The starting design is an antibody Fv that sits across a strand region and a neighbouring helix of its target, a HicB-like antitoxin domain-containing protein from a toxin-antitoxin system.

Target sequence: MRKVIQFSIYKGDLYYVAEGINIPVVTQGKTLDELINNLKEALQLFLEDEDLSKYDIQTNPAIIANIELNNLIYA

Starting design: VH: QVQLVQSGAEVKKPGSSVKVSCKASGGSFYKHDVHWVRQAPGQGLEWIGRINPYTGNTNYNQKFKGRATITADKSTSTAYMELSSLRSEDTAVYYCARLRFIRIEGSHYWGQGTLVTVSS VL: QIQLTQSPSSLSASVGDRVTITCSASSSVVLFYWYQQKPGKAPKAWIYYTSNLQSGVPSRFSGSGSGTDYTLTISSLQPEDFATYYCQQLSGFRATFGGGTKVEIK

Folding the sequences together gives this model.
Amino acid sequence: MRKVIQFSIYKGDLYYVAEGINIPVVTQGKTLDELINNLKEALQLFLEDEDLSKYDIQTNPAIIANIELNNLIYA
Amino acid sequence: QVQLVQSGAEVKKPGSSVKVSCKASGGSFYKHDVHWVRQAPGQGLEWIGRINPYTGNTNYNQKFKGRATITADKSTSTAYMELSSLRSEDTAVYYCARLRFIRIEGSHYWGQGTLVTVSS
Amino acid sequence: QIQLTQSPSSLSASVGDRVTITCSASSSVVLFYWYQQKPGKAPKAWIYYTSNLQSGVPSRFSGSGSGTDYTLTISSLQPEDFATYYCQQLSGFRATFGGGTKVEIK
């Protein structure tokens, strides 16, 4: 059984937010580009400190991000 | 356990610069952000900026952009904060701190503080 | 940048009193913390991620809130709780602090 690192990405009031679903990492950025850069940095630091088996995550995991889309037209 | 030890108190004249050091021990210095925060006498805490010692990436409070420079020396596990064009209002205790942007306990450690006095 | 407005700036209370400290952010925040600081000492981490007590923090302390409005509560004030309390938020590797609340014994 394998588990991957999962994030939820959404736009807050002033910042895009990336919240870890199965890890305790949270970061923000004013633009989506800034958010992705901050996320990479936060993950690098987390991965060097933590034993991923504590989170039931495989070695060298894939990273999946779920992105909330806004401004869709609803009937 | 990580310990953060800062350089000693300094007395400076207006217009000069100060460079405060923060040495980490008992942990992986490279793998943790170093933040700088100051506290003027009788006042609250004010964030100056941070550095990721592993990547060299920095972020600064806009108030200090152009005056504050934060650096890290990987070989000595030491971070530095330099503040230029000092004014009397810069008199404060300067702290280095490890502040992590995660939802877990035990990630925040503070140095003992360095008093910088700016007087003519 | 995000501003934190902490209230009150100071208060006097008796041992046994219930104390409430509020912190309002100018925009919604996610990572939110409380620190305790005693005179001449560096700040101590007290409450992490809104409501979780650091190890060694007495259970009379609690934190709550979300979005822009956050609260630290001491259910029954003790002599060792006289200190200044600061709220803090983190976003994008940037931090801001509230102005502090000095809690004094009456």

Residues are numbered sequentially along each chain. Antibody residues are marked heavy or light, and all others belong to the target. Every structure and binding effect described here is a computational prediction, not a measurement.

Heavy CDR3 lies along Pro24 to Val26, with heavy Arg103 hydrogen-bonding to the target backbone. Light CDR1 reaches from the Asp13 loop to Val17 and Val26 on the strands. Heavy CDR1, heavy CDR2 and light Phe93 face the helix spanning Asn38 to Glu48, where heavy Arg50 forms a salt bridge with Glu41. This design is the first baseline, and each trial is compared with the baseline it is made from.

## Trial 1: heavy Lys31Thr

Heavy Lys31Thr, in CDR1, comes out ahead in the prediction and becomes the baseline. Threonine rests against Glu48 as lysine does, so that contact does not explain the gain. The benefit may lie in adjustments elsewhere: heavy Arg98 gains a salt bridge with Asp49, heavy Asn52 hydrogen-bonds to Gln44, and heavy Ile102 trades Val25 for Phe46.

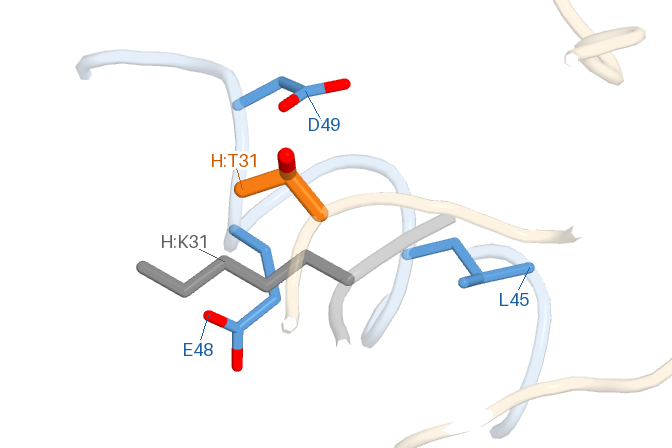
Heavy Lys31Thr, with the old side chain gray, the new one orange, and target Leu45, Glu48 and Asp49 blue. Only one of the repeated predictions is pictured each time, with dashes for its possible hydrogen bonds; the text counts only contacts that most of the models share.

## Trial 2: heavy Tyr54Ser/Asn57Pro

The CDR2 pair heavy Tyr54Ser/Asn57Pro scores below the baseline and is dropped. Serine hydrogen-bonds to Glu48 but gives up the tyrosine's packing against Gln44. Proline still touches Glu41, yet cannot donate the hydrogen bond that asparagine supplies. Either loss along the helix could be responsible.

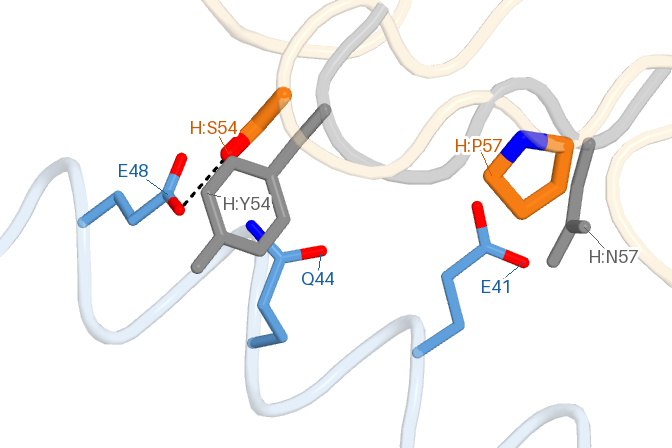
Heavy Tyr54Ser/Asn57Pro with target Glu41, Gln44 and Glu48.

## Trial 3: light Ser28Leu

Light Ser28Leu, in CDR1, is predicted to be tolerated without gain, so the baseline stays. The serine's side-chain hydrogen bond and packing with Asp13 disappear, but the backbone keeps its bond to Asp13 and adds one to Gln28. Light Ser27 also picks up a hydrogen bond to Asp13, which may compensate.

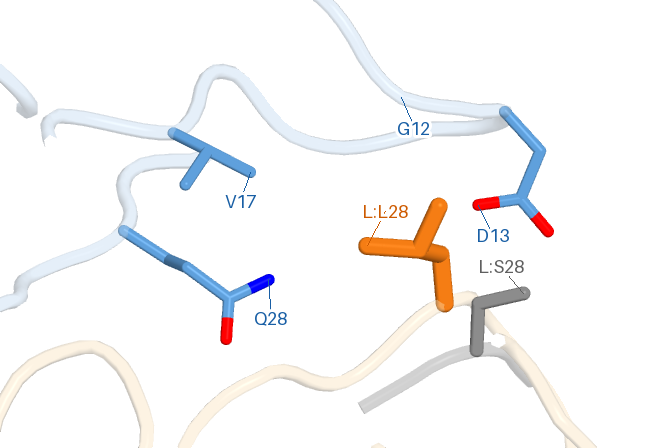
Light Ser28Leu with target Gly12, Asp13, Val17 and Gln28.

## Trial 4: heavy Phe101Gln

In CDR3, heavy Phe101Gln scores above the baseline and is carried forward. Both residues pair backbone to backbone with Val26, but glutamine adds a hydrogen bond to Thr27 that a phenyl ring cannot offer. A polar partner probably suits this strand hydroxyl. Elsewhere, light Phe93 gains contact with Leu45.

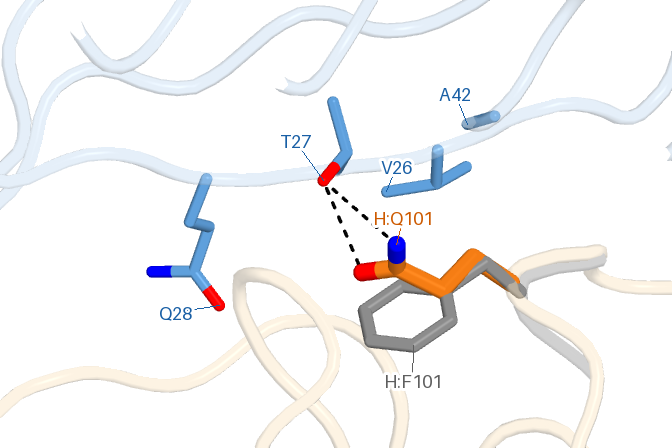
Heavy Phe101Gln with target Val26, Thr27, Gln28 and Ala42.

## Trial 5: heavy Arg100Gly

Heavy Arg100Gly is predicted to be damaging and is not kept. In the baseline this CDR3 arginine forms salt bridges with Asp49 and Glu50, just past the helix, whereas glycine makes no lasting contact. Removing positive charge beside an acidic loop is the likely cost, and glycine may also loosen the backbone.

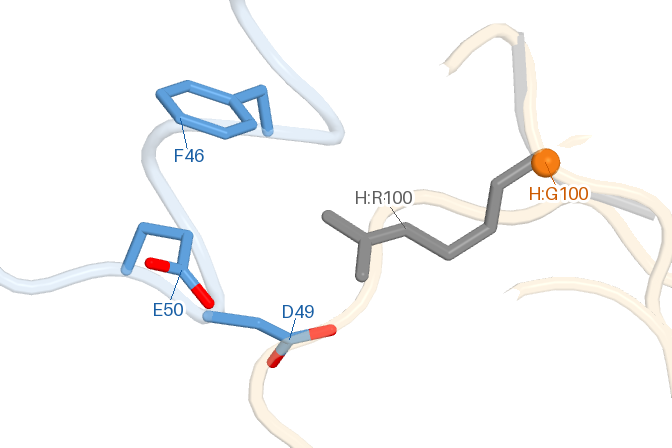
Heavy Arg100Gly with target Phe46, Asp49 and Glu50.

## Trial 6: light Leu31Tyr

With light Leu31Tyr, in CDR1, the design comes out far behind in the prediction, and the leucine stays. Leucine makes a nonpolar contact with Val26, while tyrosine finds no stable partner on the target. Its larger, rigid ring apparently fits poorly where a branched aliphatic chain sits comfortably.

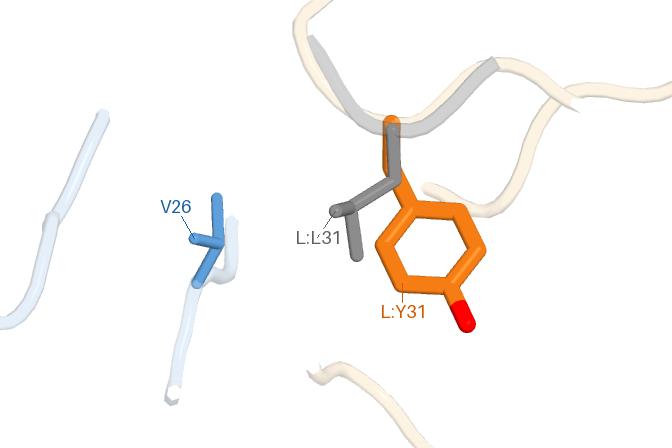
Light Leu31Tyr with target Val26.

## Trial 7: light Leu31Met/Leu90Asn

Light Leu31Met/Leu90Asn scores below the baseline and is set aside. Methionine preserves the packing against Val26, but asparagine, in CDR3, loses the leucine's glancing contact with Gln28. Heavy Arg100 also loses its salt bridge with Glu50, although new contacts form elsewhere. These mixed changes do not show which mutation is at fault.

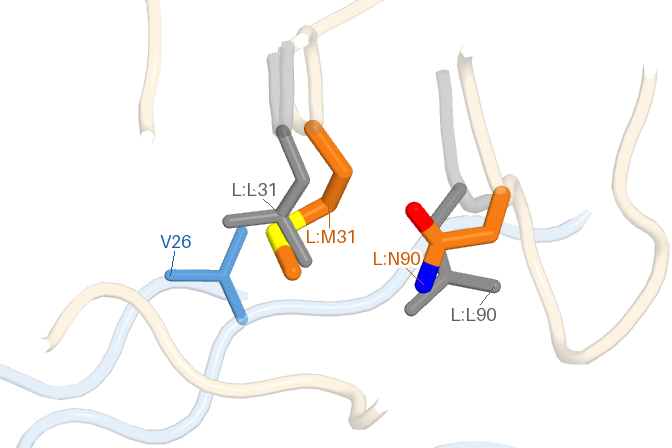
Light Leu31Met/Leu90Asn with target Val26.

## Trial 8: light Phe93Leu

The CDR3 mutation light Phe93Leu is predicted to be damaging, so the baseline stands. Phenylalanine covers Asn38, Glu41, Ala42 and Leu45 along the helix, while leucine reaches only Asn38. Both are hydrophobic, which suggests that the breadth of the ring matters for spanning successive helical turns.

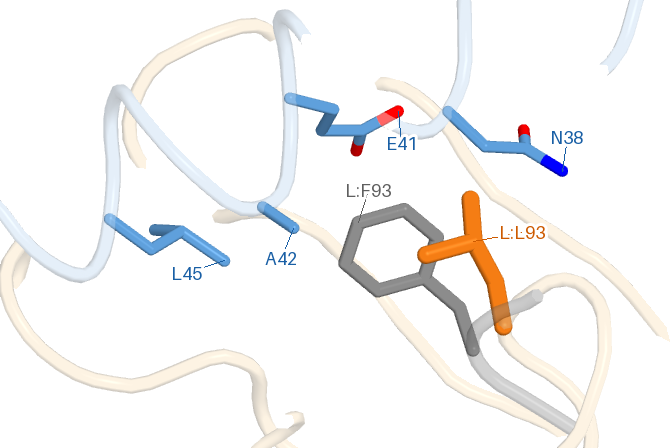
Light Phe93Leu with target Asn38, Glu41, Ala42 and Leu45.

## Trial 9: heavy Tyr30Asn

Heavy Tyr30Asn scores about level with the baseline and is not adopted. This CDR1 tyrosine has no persistent target contact, and asparagine only grazes Leu45, so there seems little to lose or gain.

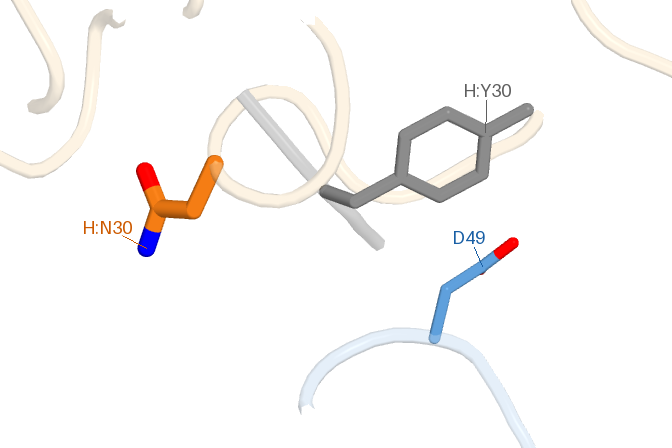
Heavy Tyr30Asn with target Asp49.

## Trial 10: heavy Tyr30Lys/Ile104Ala

Heavy Tyr30Lys/Ile104Ala is predicted to be tolerated but no better, leaving the baseline in place. Lysine brushes Glu48 without forming a salt bridge. In CDR3, alanine retains only a trace of the isoleucine's packing against Pro24. Unless the mutations offset each other, bulk at heavy position 104 appears dispensable.

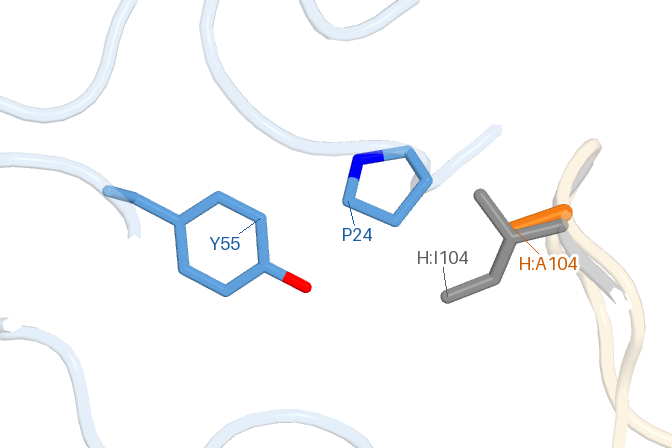
Heavy Ile104Ala with target Pro24 and Tyr55.

## Trial 11: heavy Tyr54Trp/light Ser28Lys

Heavy Tyr54Trp/light Ser28Lys comes out roughly even in the prediction and is not retained. Tryptophan keeps an aromatic side chain against Gln44, though the tyrosine's contacts with Glu48 are lost. Lysine maintains the backbone bonds to Asp13 and Gln28, and light Ser27 takes over the side-chain hydrogen bond to Asp13. Each replacement plausibly preserves the main job of its position.

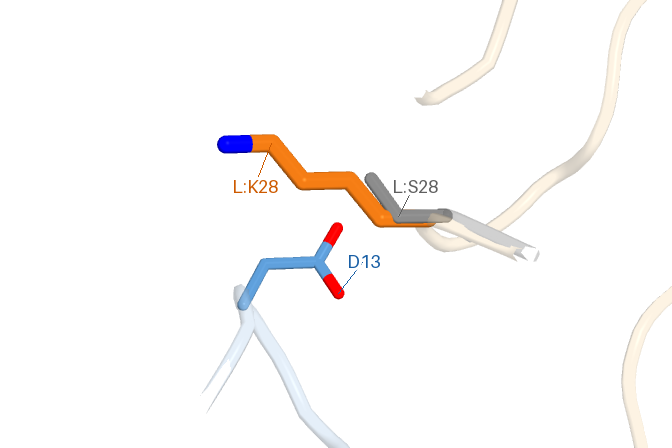
Light Ser28Lys with target Asp13.

## Trial 12: heavy Arg100Lys

Heavy Arg100Lys is predicted to be neutral, and the baseline keeps its arginine. Lysine holds the salt bridge with Asp49 but not the one with Glu50. Set beside the glycine result, this suggests that a long, positively charged side chain is enough here.

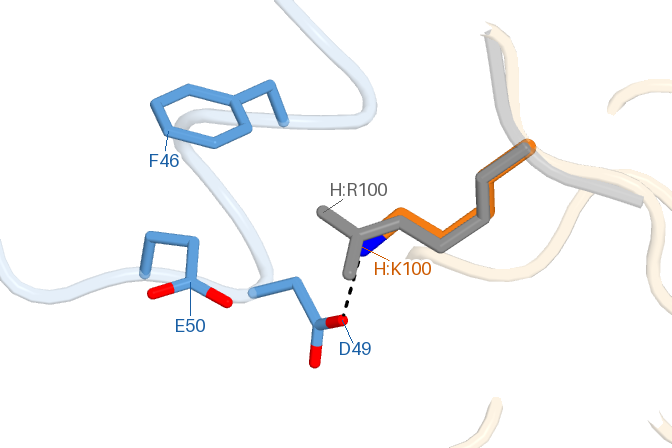
Heavy Arg100Lys with target Phe46, Asp49 and Glu50.

## Trial 13: heavy Ile104Thr/light Ser28Leu

The combination heavy Ile104Thr/light Ser28Leu is predicted to be advantageous and becomes the baseline. Threonine lies against Pro24 as isoleucine does, and leucine keeps only the backbone bonds to Asp13 and Gln28, so the local contacts do not explain the gain. Farther away, heavy Tyr30 settles against Glu48, and heavy Arg100 exchanges its Asp49 salt bridge for packing against Phe46 and a hydrogen bond to that residue's backbone. Light Phe93 loses Leu45. The leucine alone is neutral on an earlier baseline, but the threonine is untested alone, so neither can take sole credit.

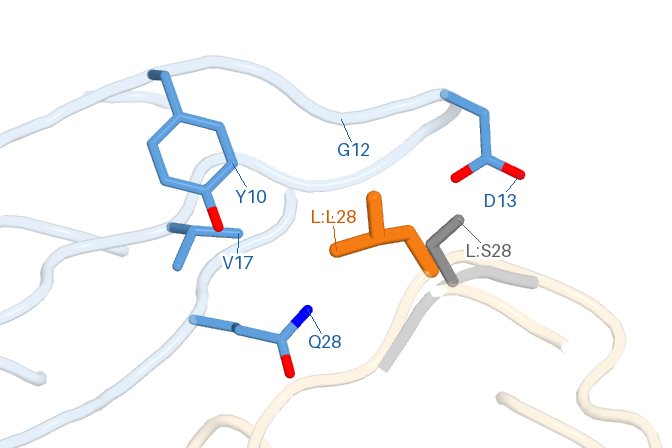
Light Ser28Leu with target Tyr10, Gly12, Asp13, Val17 and Gln28.

## Trial 14: heavy Tyr30Arg

Heavy Tyr30Arg scores on a par with the new baseline and is not taken up. The tyrosine's packing against Glu48 gives way to a faint contact with Leu45, and heavy Ile102 replaces heavy Arg100 against Phe46. Despite the acidic residues nearby, the added charge finds no salt bridge, which may be why it brings no benefit.

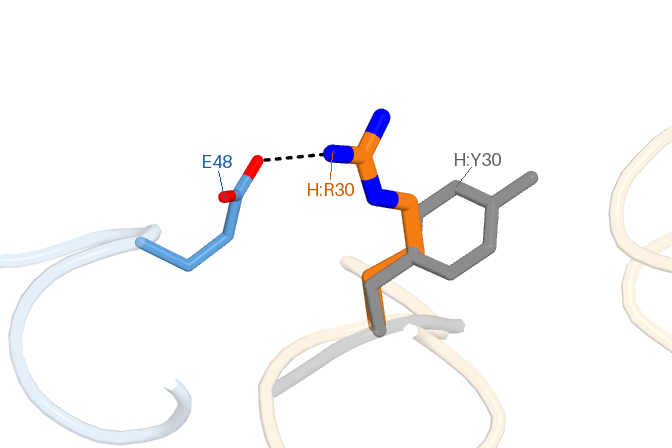
Heavy Tyr30Arg with target Glu48.

## Trial 15: heavy Tyr30Asn

On the current baseline, heavy Tyr30Asn is again predicted to be tolerated without gain, and the tyrosine remains. Asparagine leaves Glu48 and merely skims Gln44 and Leu45. Even when the tyrosine touches the target, it appears to contribute little.

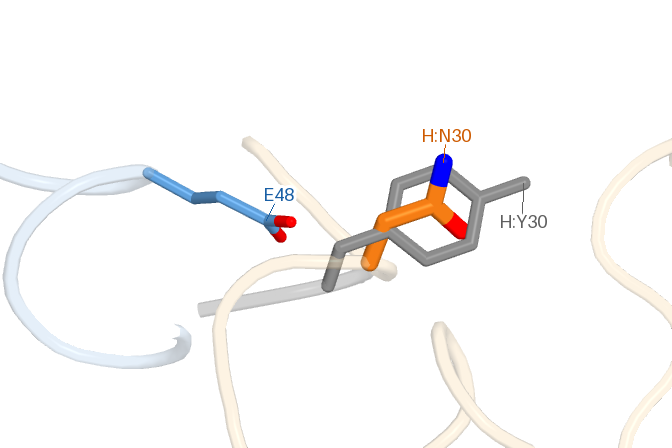
Heavy Tyr30Asn with target Glu48.

## Trial 16: heavy Asn52Phe/light Gly92Val

Heavy Asn52Phe/light Gly92Val scores far below the baseline and is discarded. In heavy CDR2, phenylalanine lies against Glu41, Gln44 and Leu45 but loses the asparagine's hydrogen bonds to Glu41 and Gln44. In light CDR3, valine replaces the glycine's marginal contacts with packing against Tyr15 and Gln28 and a backbone bond to Gln28. The added packing may be outweighed by covering polar groups without satisfying them, or by straining a loop that needs glycine. The trial cannot separate these possibilities.

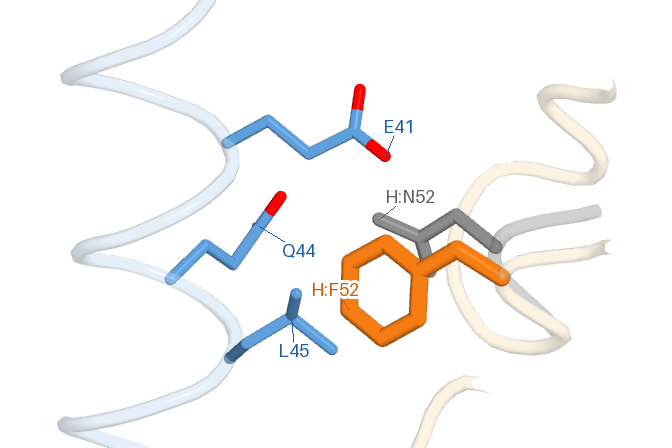
Heavy Asn52Phe with target Glu41, Gln44 and Leu45.

## The final design

The best design of the series is that of trial 13, carrying heavy Lys31Thr/Phe101Gln/Ile104Thr and light Ser28Leu. It comes out far ahead of the start in the prediction, and its interface is modelled with confidence.

Final design: VH: QVQLVQSGAEVKKPGSSVKVSCKASGGSFYTHDVHWVRQAPGQGLEWIGRINPYTGNTNYNQKFKGRATITADKSTSTAYMELSSLRSEDTAVYYCARLRQIRTEGSHYWGQGTLVTVSS VL: QIQLTQSPSSLSASVGDRVTITCSASSLVVLFYWYQQKPGKAPKAWIYYTSNLQSGVPSRFSGSGSGTDYTLTISSLQPEDFATYYCQQLSGFRATFGGGTKVEIK

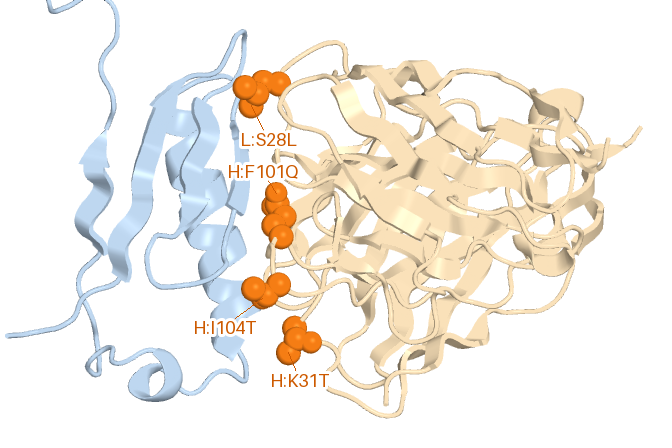
The final complex, with the target pale blue, the antibody pale orange, and side chains that differ from the start as orange spheres.

Along the strands, the predictions favor an aliphatic leucine at light 31 against Val26, and a glutamine at heavy 101 that can hydrogen-bond to Thr27. Along the helix, they favor a broad aromatic ring at light 93 and threonine over lysine at heavy 31, with arginine or lysine at heavy 100 near the acidic loop. Paired mutations point less firmly to a small hydrogen-bonding residue at heavy 52 and 57, an aromatic one at heavy 54, and heavy Thr104 together with light Leu28. Heavy Arg50 and heavy Arg103 make polar contacts in both the starting and final designs, though no trial tests them.

Heavy 30 and light 28 accept varied side chains, the latter probably because it engages the target mainly through its backbone. The predictions argue against shrinking light Phe93 to leucine or stripping the side chain from heavy 100, and most strongly against tyrosine at light 31 and the bulky pairing of heavy Phe52 with light Val92.